A methionine on a helix of chorismate mutase from a Spirochaetales bacterium lay amid the site studied here, where the framework and CDR loops of a nanobody met the enzyme. All effects on binding reported below, like the structures themselves, came from a structure prediction model and were not measured in a laboratory.

The target sequence was: MESRVVAIRGAIQIAEDSCTAIGEATGRLFHAICMANTLLEEEMISIMFSLTPDLKSMNPATALRRNYPSIMVPLFCTQEAVIEGMLPRTIRVIIHCYSTREEIKHIYLDGAATLRRDLENNYS

The starting nanobody, of 116 residues, was: EVKLVESGGGLVQPGGSLRLSCAASGSISSLKAVGWYRQTPGKQRDLVADIMSRGHLYYGDSVKGRFTISRDNTKNTVYLQMNSLKPEDTAVYYCYGAYTLNLIYWGQGTQVTVSS

Co-folded model of the target and the binder:
């Protein structure tokens, strides 16, 4: 299969703004993305996180480096705009990477599963 | 190196149940994750379910609610309870264990066939 650049999205909703909750949620989300897409670190180009404004206790990029201390992939984190109806306490991620898979699996965990209603038949 | 041996596959009717077992030659508590993939001919392997070392579970959407993954650290064994089986579940099921993203051990696979 020919290798191509793809973007893999994910999100997870957490119960509280704490270092422990953000750390565990970041690890769970990243693991699920990697395993479901058989993604190796060497295939990753960049990892971009976002947080809803009600999450302030920890940067998910810091959490990821703690879980994977040797990671060399560029990391970035931003805050989401406040928009009416937005899902609270949510960490989102996009990973740009090379992949040979025919089907890419976007990962939405816990309360974030509602963000992908239009894809529920196929991926969530 | 960890060796993984699957058992429990077989032929079952639609709506039936099977329990897969995966015996490990080393401690599974030292692995970052353990779980199951499946593969049908001509397709890539798909993640069915796994358990991270901290206990977090993941299920693929097509099996959520029907399959249950568990482990017994004292027996170094990972289990997959498969209920309400459908013909679409027919595949070779592989046990896996991951130390890191890049160091993953695989079993040889066990065939599960769901047909009348």
């Amino acid at each position: 299969m020919e290798s191509r650049v793809v973007a893999i999205r994910g999100a997870i909703q957490i119960a509280e703004d704490s270092c422990t909750a953000i750390g565990e949620a970041t690890g769970r989300l990243f693991h699920a993305i990697c395993m479901a897409n058989t993604l190796l670190e060497e295939e990753m180009i960049s990892i971009m996180f976002s947080l809803t404004p009600d999450l302030k206790s920890m940067n998910p990029a810091t959490a990821l480096r703690r879980n994977y201390p040797s990671i060399m992939v560029p990391l970035f984190c931003t805050q989401e705009a406040v928009i009416e109806g937005m899902l609270p306490r949510t960490i989102r991620v996009i990973i740009h990477c090379y992949s040979t898979r025919e089907e890419i699996k976007h990962i939405y965990l816990d309360g974030a599963a509602t963000l992908r209603r239009d894809l529920e038949n196929n991926y969530s | 190196e960890v060796k993984l041996v699957e058992s429990g596959g077989g032929l079952v009717q639609p709506g039936g149940s099977l329990r897969l077992s995966c015996a490990a030659s080393g401690s599974i508590s030292s692995l970052k994750a353990v779980g199951w993939y499946r593969q049908t001919p001509g397709k890539q392997r798909d993640l069915v379910a796994d358990i991270m070392s901290r206990g977090h579970l993941y299920y693929g959407d097509s099996v959520k609610g029907r399959f249950t993954i568990s482990r017994d650290n004292t027996k170094n064994t990972v289990y997959l309870q498969m209920n309400s089986l459908k013909p679409e579940d027919t595949a070779v099921y592989y046990c896996y264990g991951a130390y890191t993203l890049n160091l993953i051990y695989w079993g040889q696979g066990t065939q599960v066939t769901v047909s009348s």

Numbering ran sequentially along each chain rather than following an antibody scheme. All mutations were in the binder, and each design was built on the running best and compared with it.

The first design, Y96F in CDR3, ranked better than the start and became the running best. Both rings lay against target M35, so the contacts did not explain the gain, although a ring without a hydroxyl may have better suited that nonpolar neighbour.

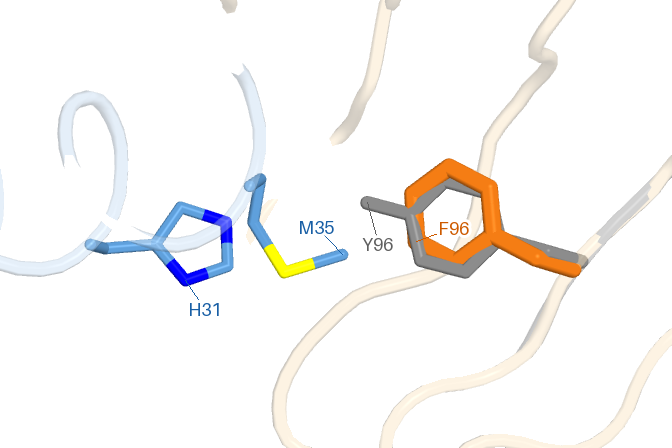
Y96F beside target H31 and M35, with the old side chain gray, the new one orange and target residues blue. In every panel, a dashed line is a polar contact in that particular model; the discussion ignores those that don't recur across predictions.

D50H, in CDR2, was predicted to destabilize the complex greatly and was discarded. The aspartate had formed a hydrogen bond with target H31, whereas the mutant could not be placed reliably. A bulkier, mostly neutral ring was probably a poor substitute for the short carboxylate.

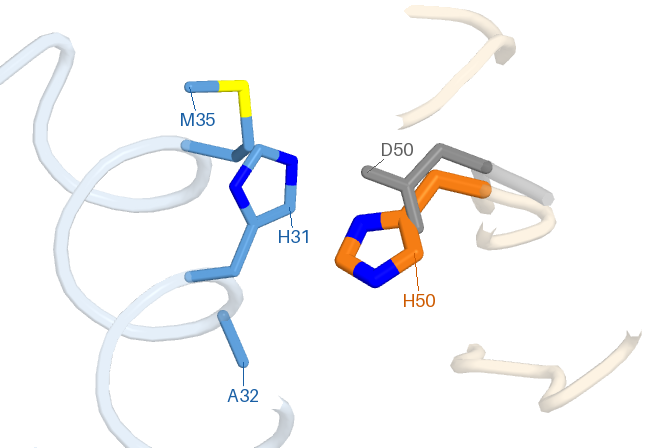
D50H with target H31, A32 and M35.

Combining A33I in CDR1 with L101F in CDR3 gave a design that ranked far worse. Binder A33 had grazed target H31, and L101 had nestled against target F30, C34 and Y68. No dependable binding geometry remained, and either larger side chain might have caused crowding.

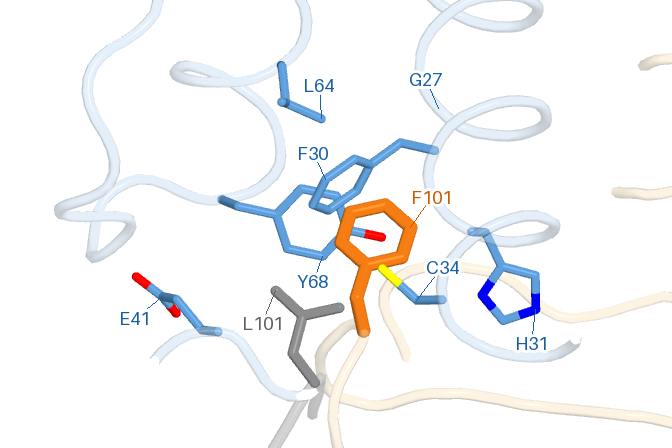
L101F among target F30, C34, Y68 and their neighbours.

A33H alone also ranked far worse. It replaced the methyl group near target H31 with a ring and left the nanobody's placement uncertain, suggesting that there was little spare room at this position.

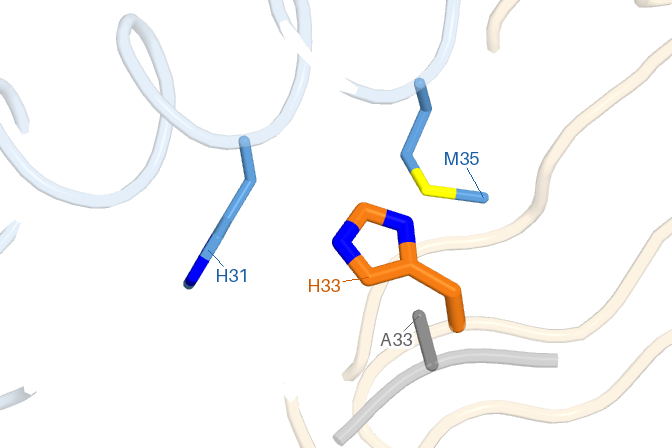
A33H with target H31 and M35.

A large destabilization was predicted for D50G. Glycine had no side chain to bond with target H31, and no convincing complex emerged. Since both shrinking and enlarging this residue were costly, the aspartate's own chemistry appeared to matter.

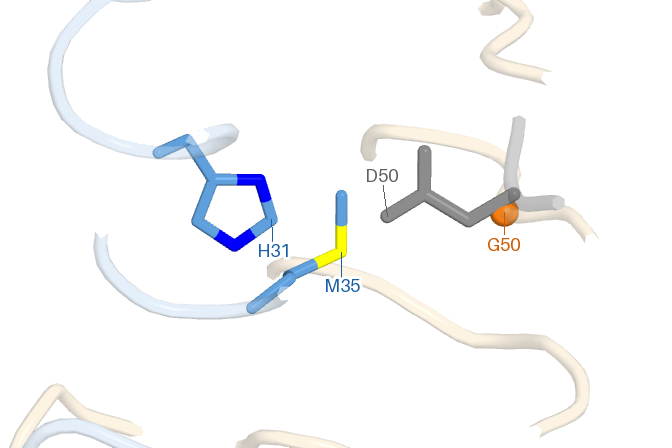
D50G near target H31 and M35.

K32R, in CDR1, was predicted to stabilize the complex and was carried forward with Y96F. Lysine had only brushed target N67, while arginine bonded to its backbone and rested against target Y68. Binder N102 also gained a hydrogen bond to target E42. The flat guanidinium group, with its longer reach and several donors, plausibly suited a backbone carbonyl beside an aromatic ring.

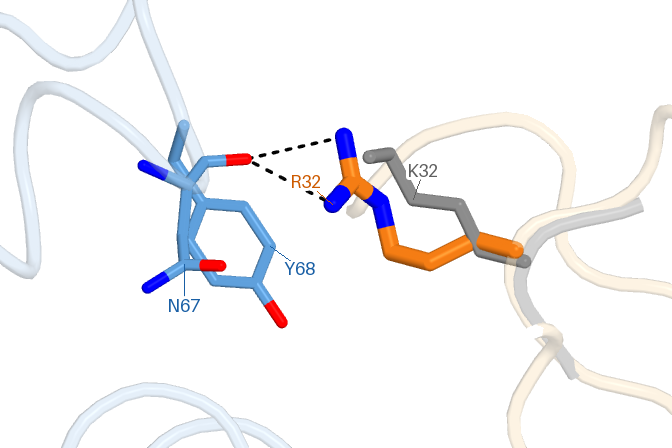
K32R with target N67 and Y68.

Y58F, in CDR2, left the ranking essentially unchanged and was not adopted. Either ring covered target A32, I107 and L109, implying that the hydroxyl contributed little on this hydrophobic patch.

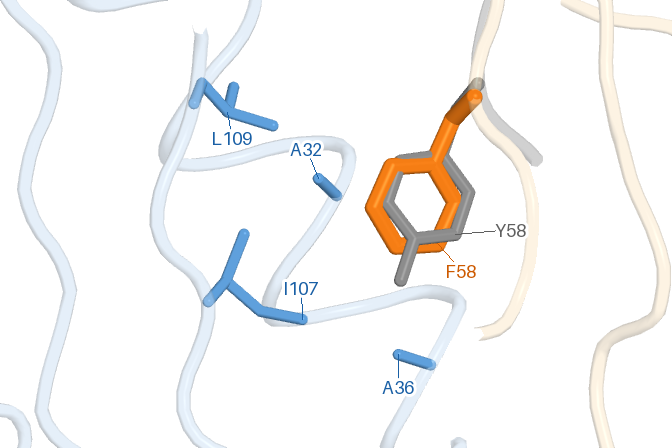
Y58F beside target A32, A36, I107 and L109.

The design carrying D50I, R54Y and L101A ranked far worse. It removed the carboxylate that bonded target H31, the charge that paired with target E24 and the leucine that met target F30, C34 and Y68. Its orientation was unresolved, and the penalty could not be apportioned among the mutations.

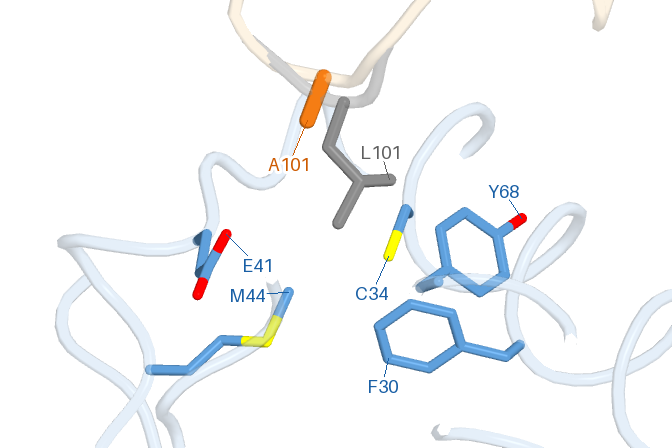
L101A, overlaid on the earlier design's pose, with target F30, C34, E41, M44 and Y68.

With R54S alone, in CDR2, the ranking hardly moved, and the running best was retained. Serine gave up the salt bridge to target E24 and found no lasting partner. That bridge was apparently dispensable, as can happen when water competes for charged groups.

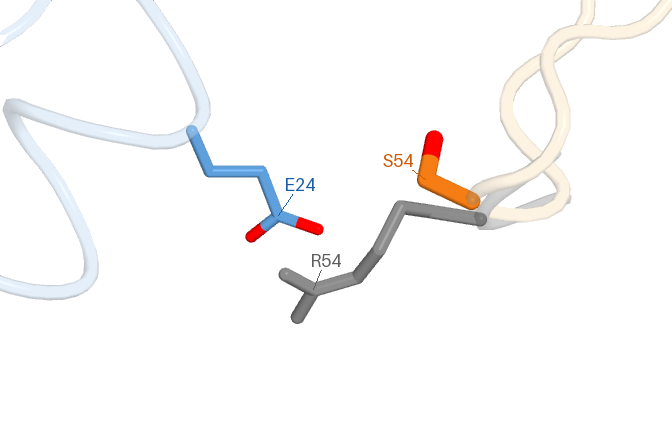
R54S and target E24.

Together, R32M, M52Q and N102T were predicted to destabilize the complex severely. Methionine at position 32 still met target Y68 but lost the bond to the N67 backbone. In CDR2, glutamine at 52 kept target H31 but lost R28. In CDR3, threonine at 102 merely skimmed target L40 and E41, where asparagine had bonded to E42 and the E41 backbone. Binder Y37 also stopped packing against target M35 and T38, so several losses may have added up.

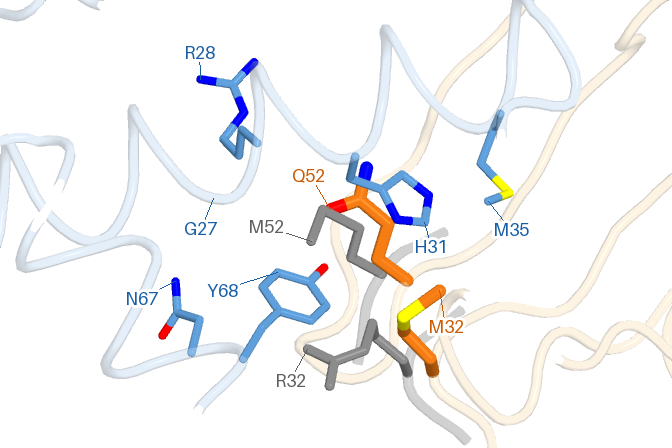
M52Q and R32M with target residues including R28, H31, N67 and Y68.

V34I, Y58F and A98M together ranked better, and all three entered the running best. In CDR3, methionine at 98 packed against target H31 and M35, where alanine had scarcely reached M35. Position 34, in CDR1, had no persistent target contact before or after, and position 58 kept its partners. The added packing was a plausible cause, but no design isolated it.

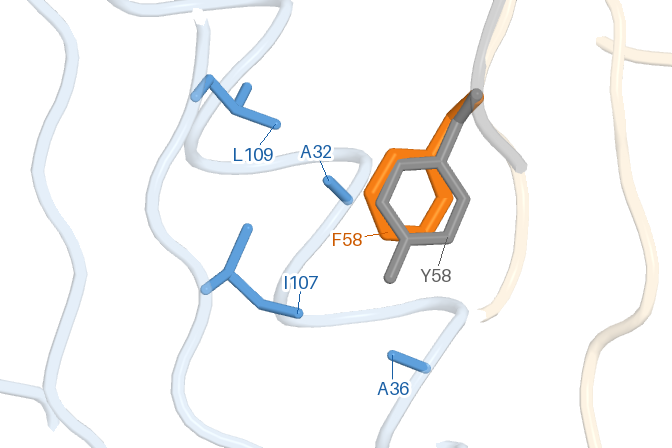
Y58F with target A32, A36, I107 and L109.

L103D, in CDR3, made no appreciable difference to the ranking and was left behind. Neither side chain engaged the target consistently, which may explain why a charge was tolerated. Binder M98 lost its contact with target H31 at no evident cost.

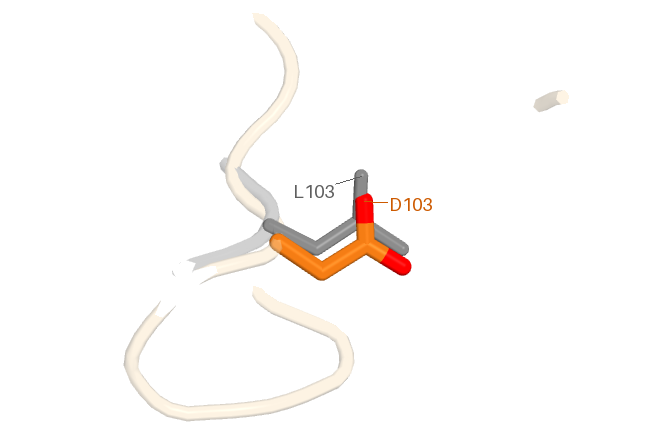
L103D, with no target residue near enough to draw.

The combination of D50G, F58M and L101R ranked far worse. The nanobody shifted, and the bond from position 50 to target H31 vanished. Methionine at 58 kept target A32 but exchanged I107 and L109 for M35 and A36, while arginine at 101 left the hydrophobic patch and only grazed target S70. Binder D61 lost its salt bridge with target R116. New packing by binder M52, R54 and M98 evidently did not compensate.

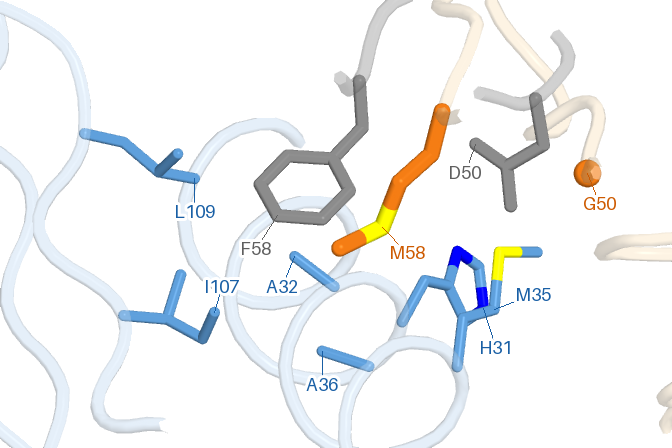
F58M and D50G with target H31, A32, M35, A36, I107 and L109.

R32V was predicted to destabilize the complex, so arginine stayed. Valine kept neither the bond to the target N67 backbone nor the packing against target Y68, consistent with a need for both length and hydrogen bond donors here.

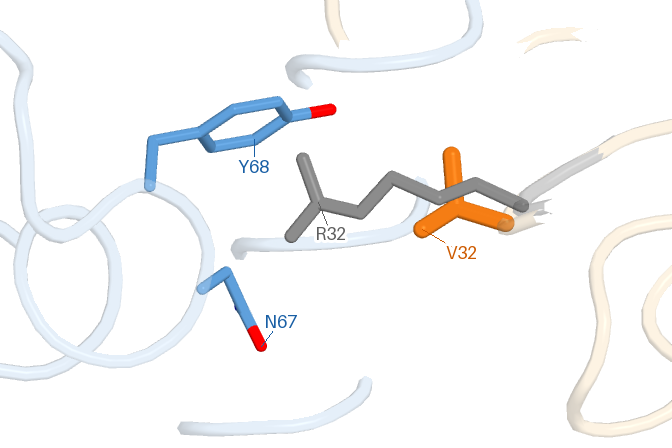
R32V near target N67 and Y68.

Pairing D50L with N102L produced a far worse ranking. Leucine, though close to aspartate in shape, could not form a hydrogen bond with target H31, and no reliable arrangement was found. Binder N102 had only lightly touched target L40, E41 and E42 in the running best, making position 50 the likelier cause, though the two were not separated.

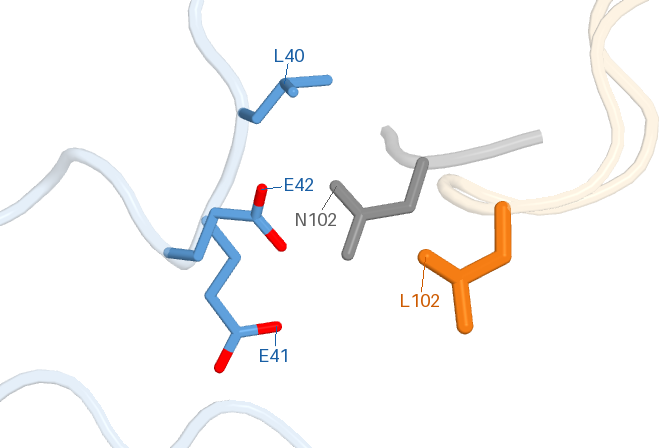
N102L, overlaid on the earlier design's pose, with target L40, E41 and E42.

For D50E, M98L and L101A, the prediction was a strong destabilization. Glutamate still bonded to target H31 and also reached Y123, while leucine at 98 kept only target M35. Alanine at 101 retained target Y68 and formed a backbone bond with E41, but lost F30 and C34. Despite gains elsewhere, binder L47, H56 and F58 lost contact with target A36, R28 and A32, respectively. Preserving the histidine bond was thus insufficient, perhaps because the longer acid or the smaller residue at 101 disturbed the fit.

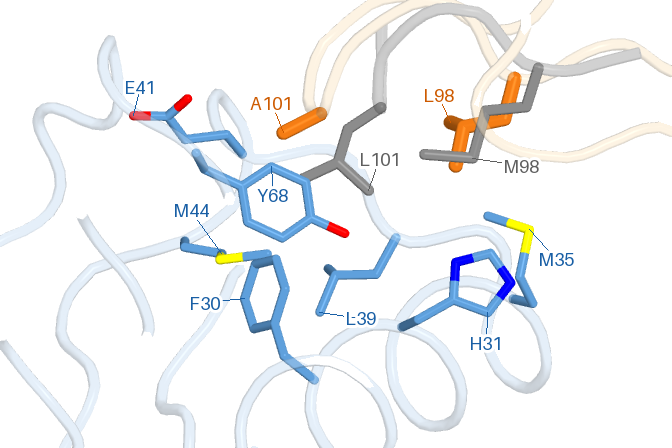
L101A and M98L with target residues including F30, H31, M35, E41 and Y68.

F58Y with Y99V ranked better, and both mutations were kept. The restored tyrosine covered target A32, I107 and L109 just as phenylalanine had, and position 99, in CDR3, made no stable target contact in either form. Binder M98 lost its packing against target H31. These contacts did not account for the improvement.

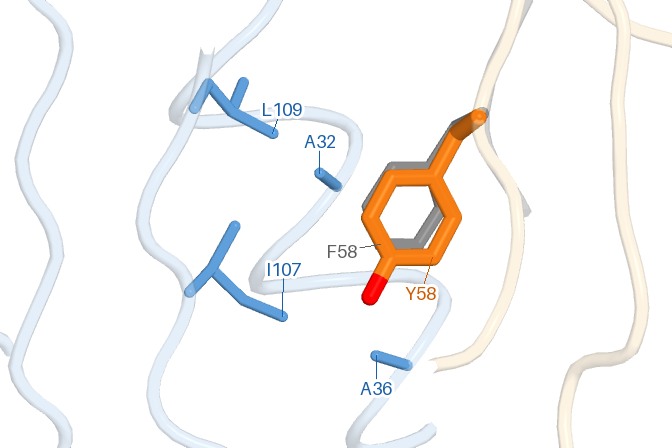
F58Y beside target A32, A36, I107 and L109.

This design was the best overall. Carrying K32R, V34I, Y96F, A98M and Y99V, it ranked far better than the start, and its interface was predicted with confidence.

Its sequence was: EVKLVESGGGLVQPGGSLRLSCAASGSISSLRAIGWYRQTPGKQRDLVADIMSRGHLYYGDSVKGRFTISRDNTKNTVYLQMNSLKPEDTAVYYCFGMVTLNLIYWGQGTQVTVSS

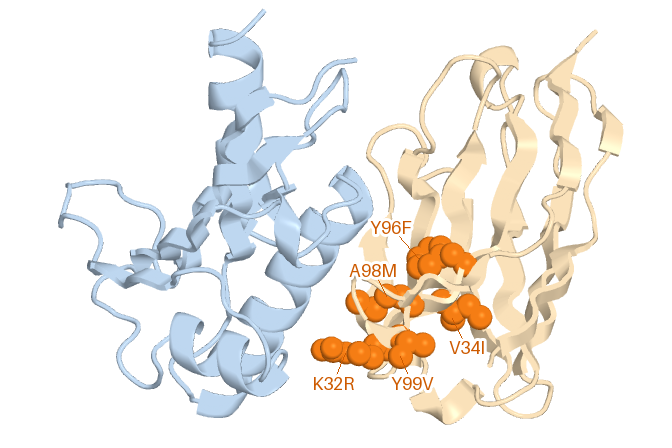
The final complex, with the target pale blue, the binder pale orange and side chains that differ from the start as orange spheres.

Taken together, the predictions favored a binder that surrounded target M35 with aromatic and aliphatic side chains, here Y37, L47, F96 and M98, and offered a short carboxylate, D50, to target H31. They favored arginine at 32 for target N67 and Y68, and accepted either tyrosine or phenylalanine at 58 over target A32, I107 and L109. Leucine at 101 appeared to suit target F30, C34 and Y68, although it was never changed alone. Framework salt bridges from D46 to target R101 and from D61 to target R116 were present but were not probed directly, while binder positions 54 and 103 tolerated the substitutions tried singly. The predictions argued against replacing D50, since every design that did so ranked far worse, and against adding bulk at 33 or placing a short nonpolar side chain at 32.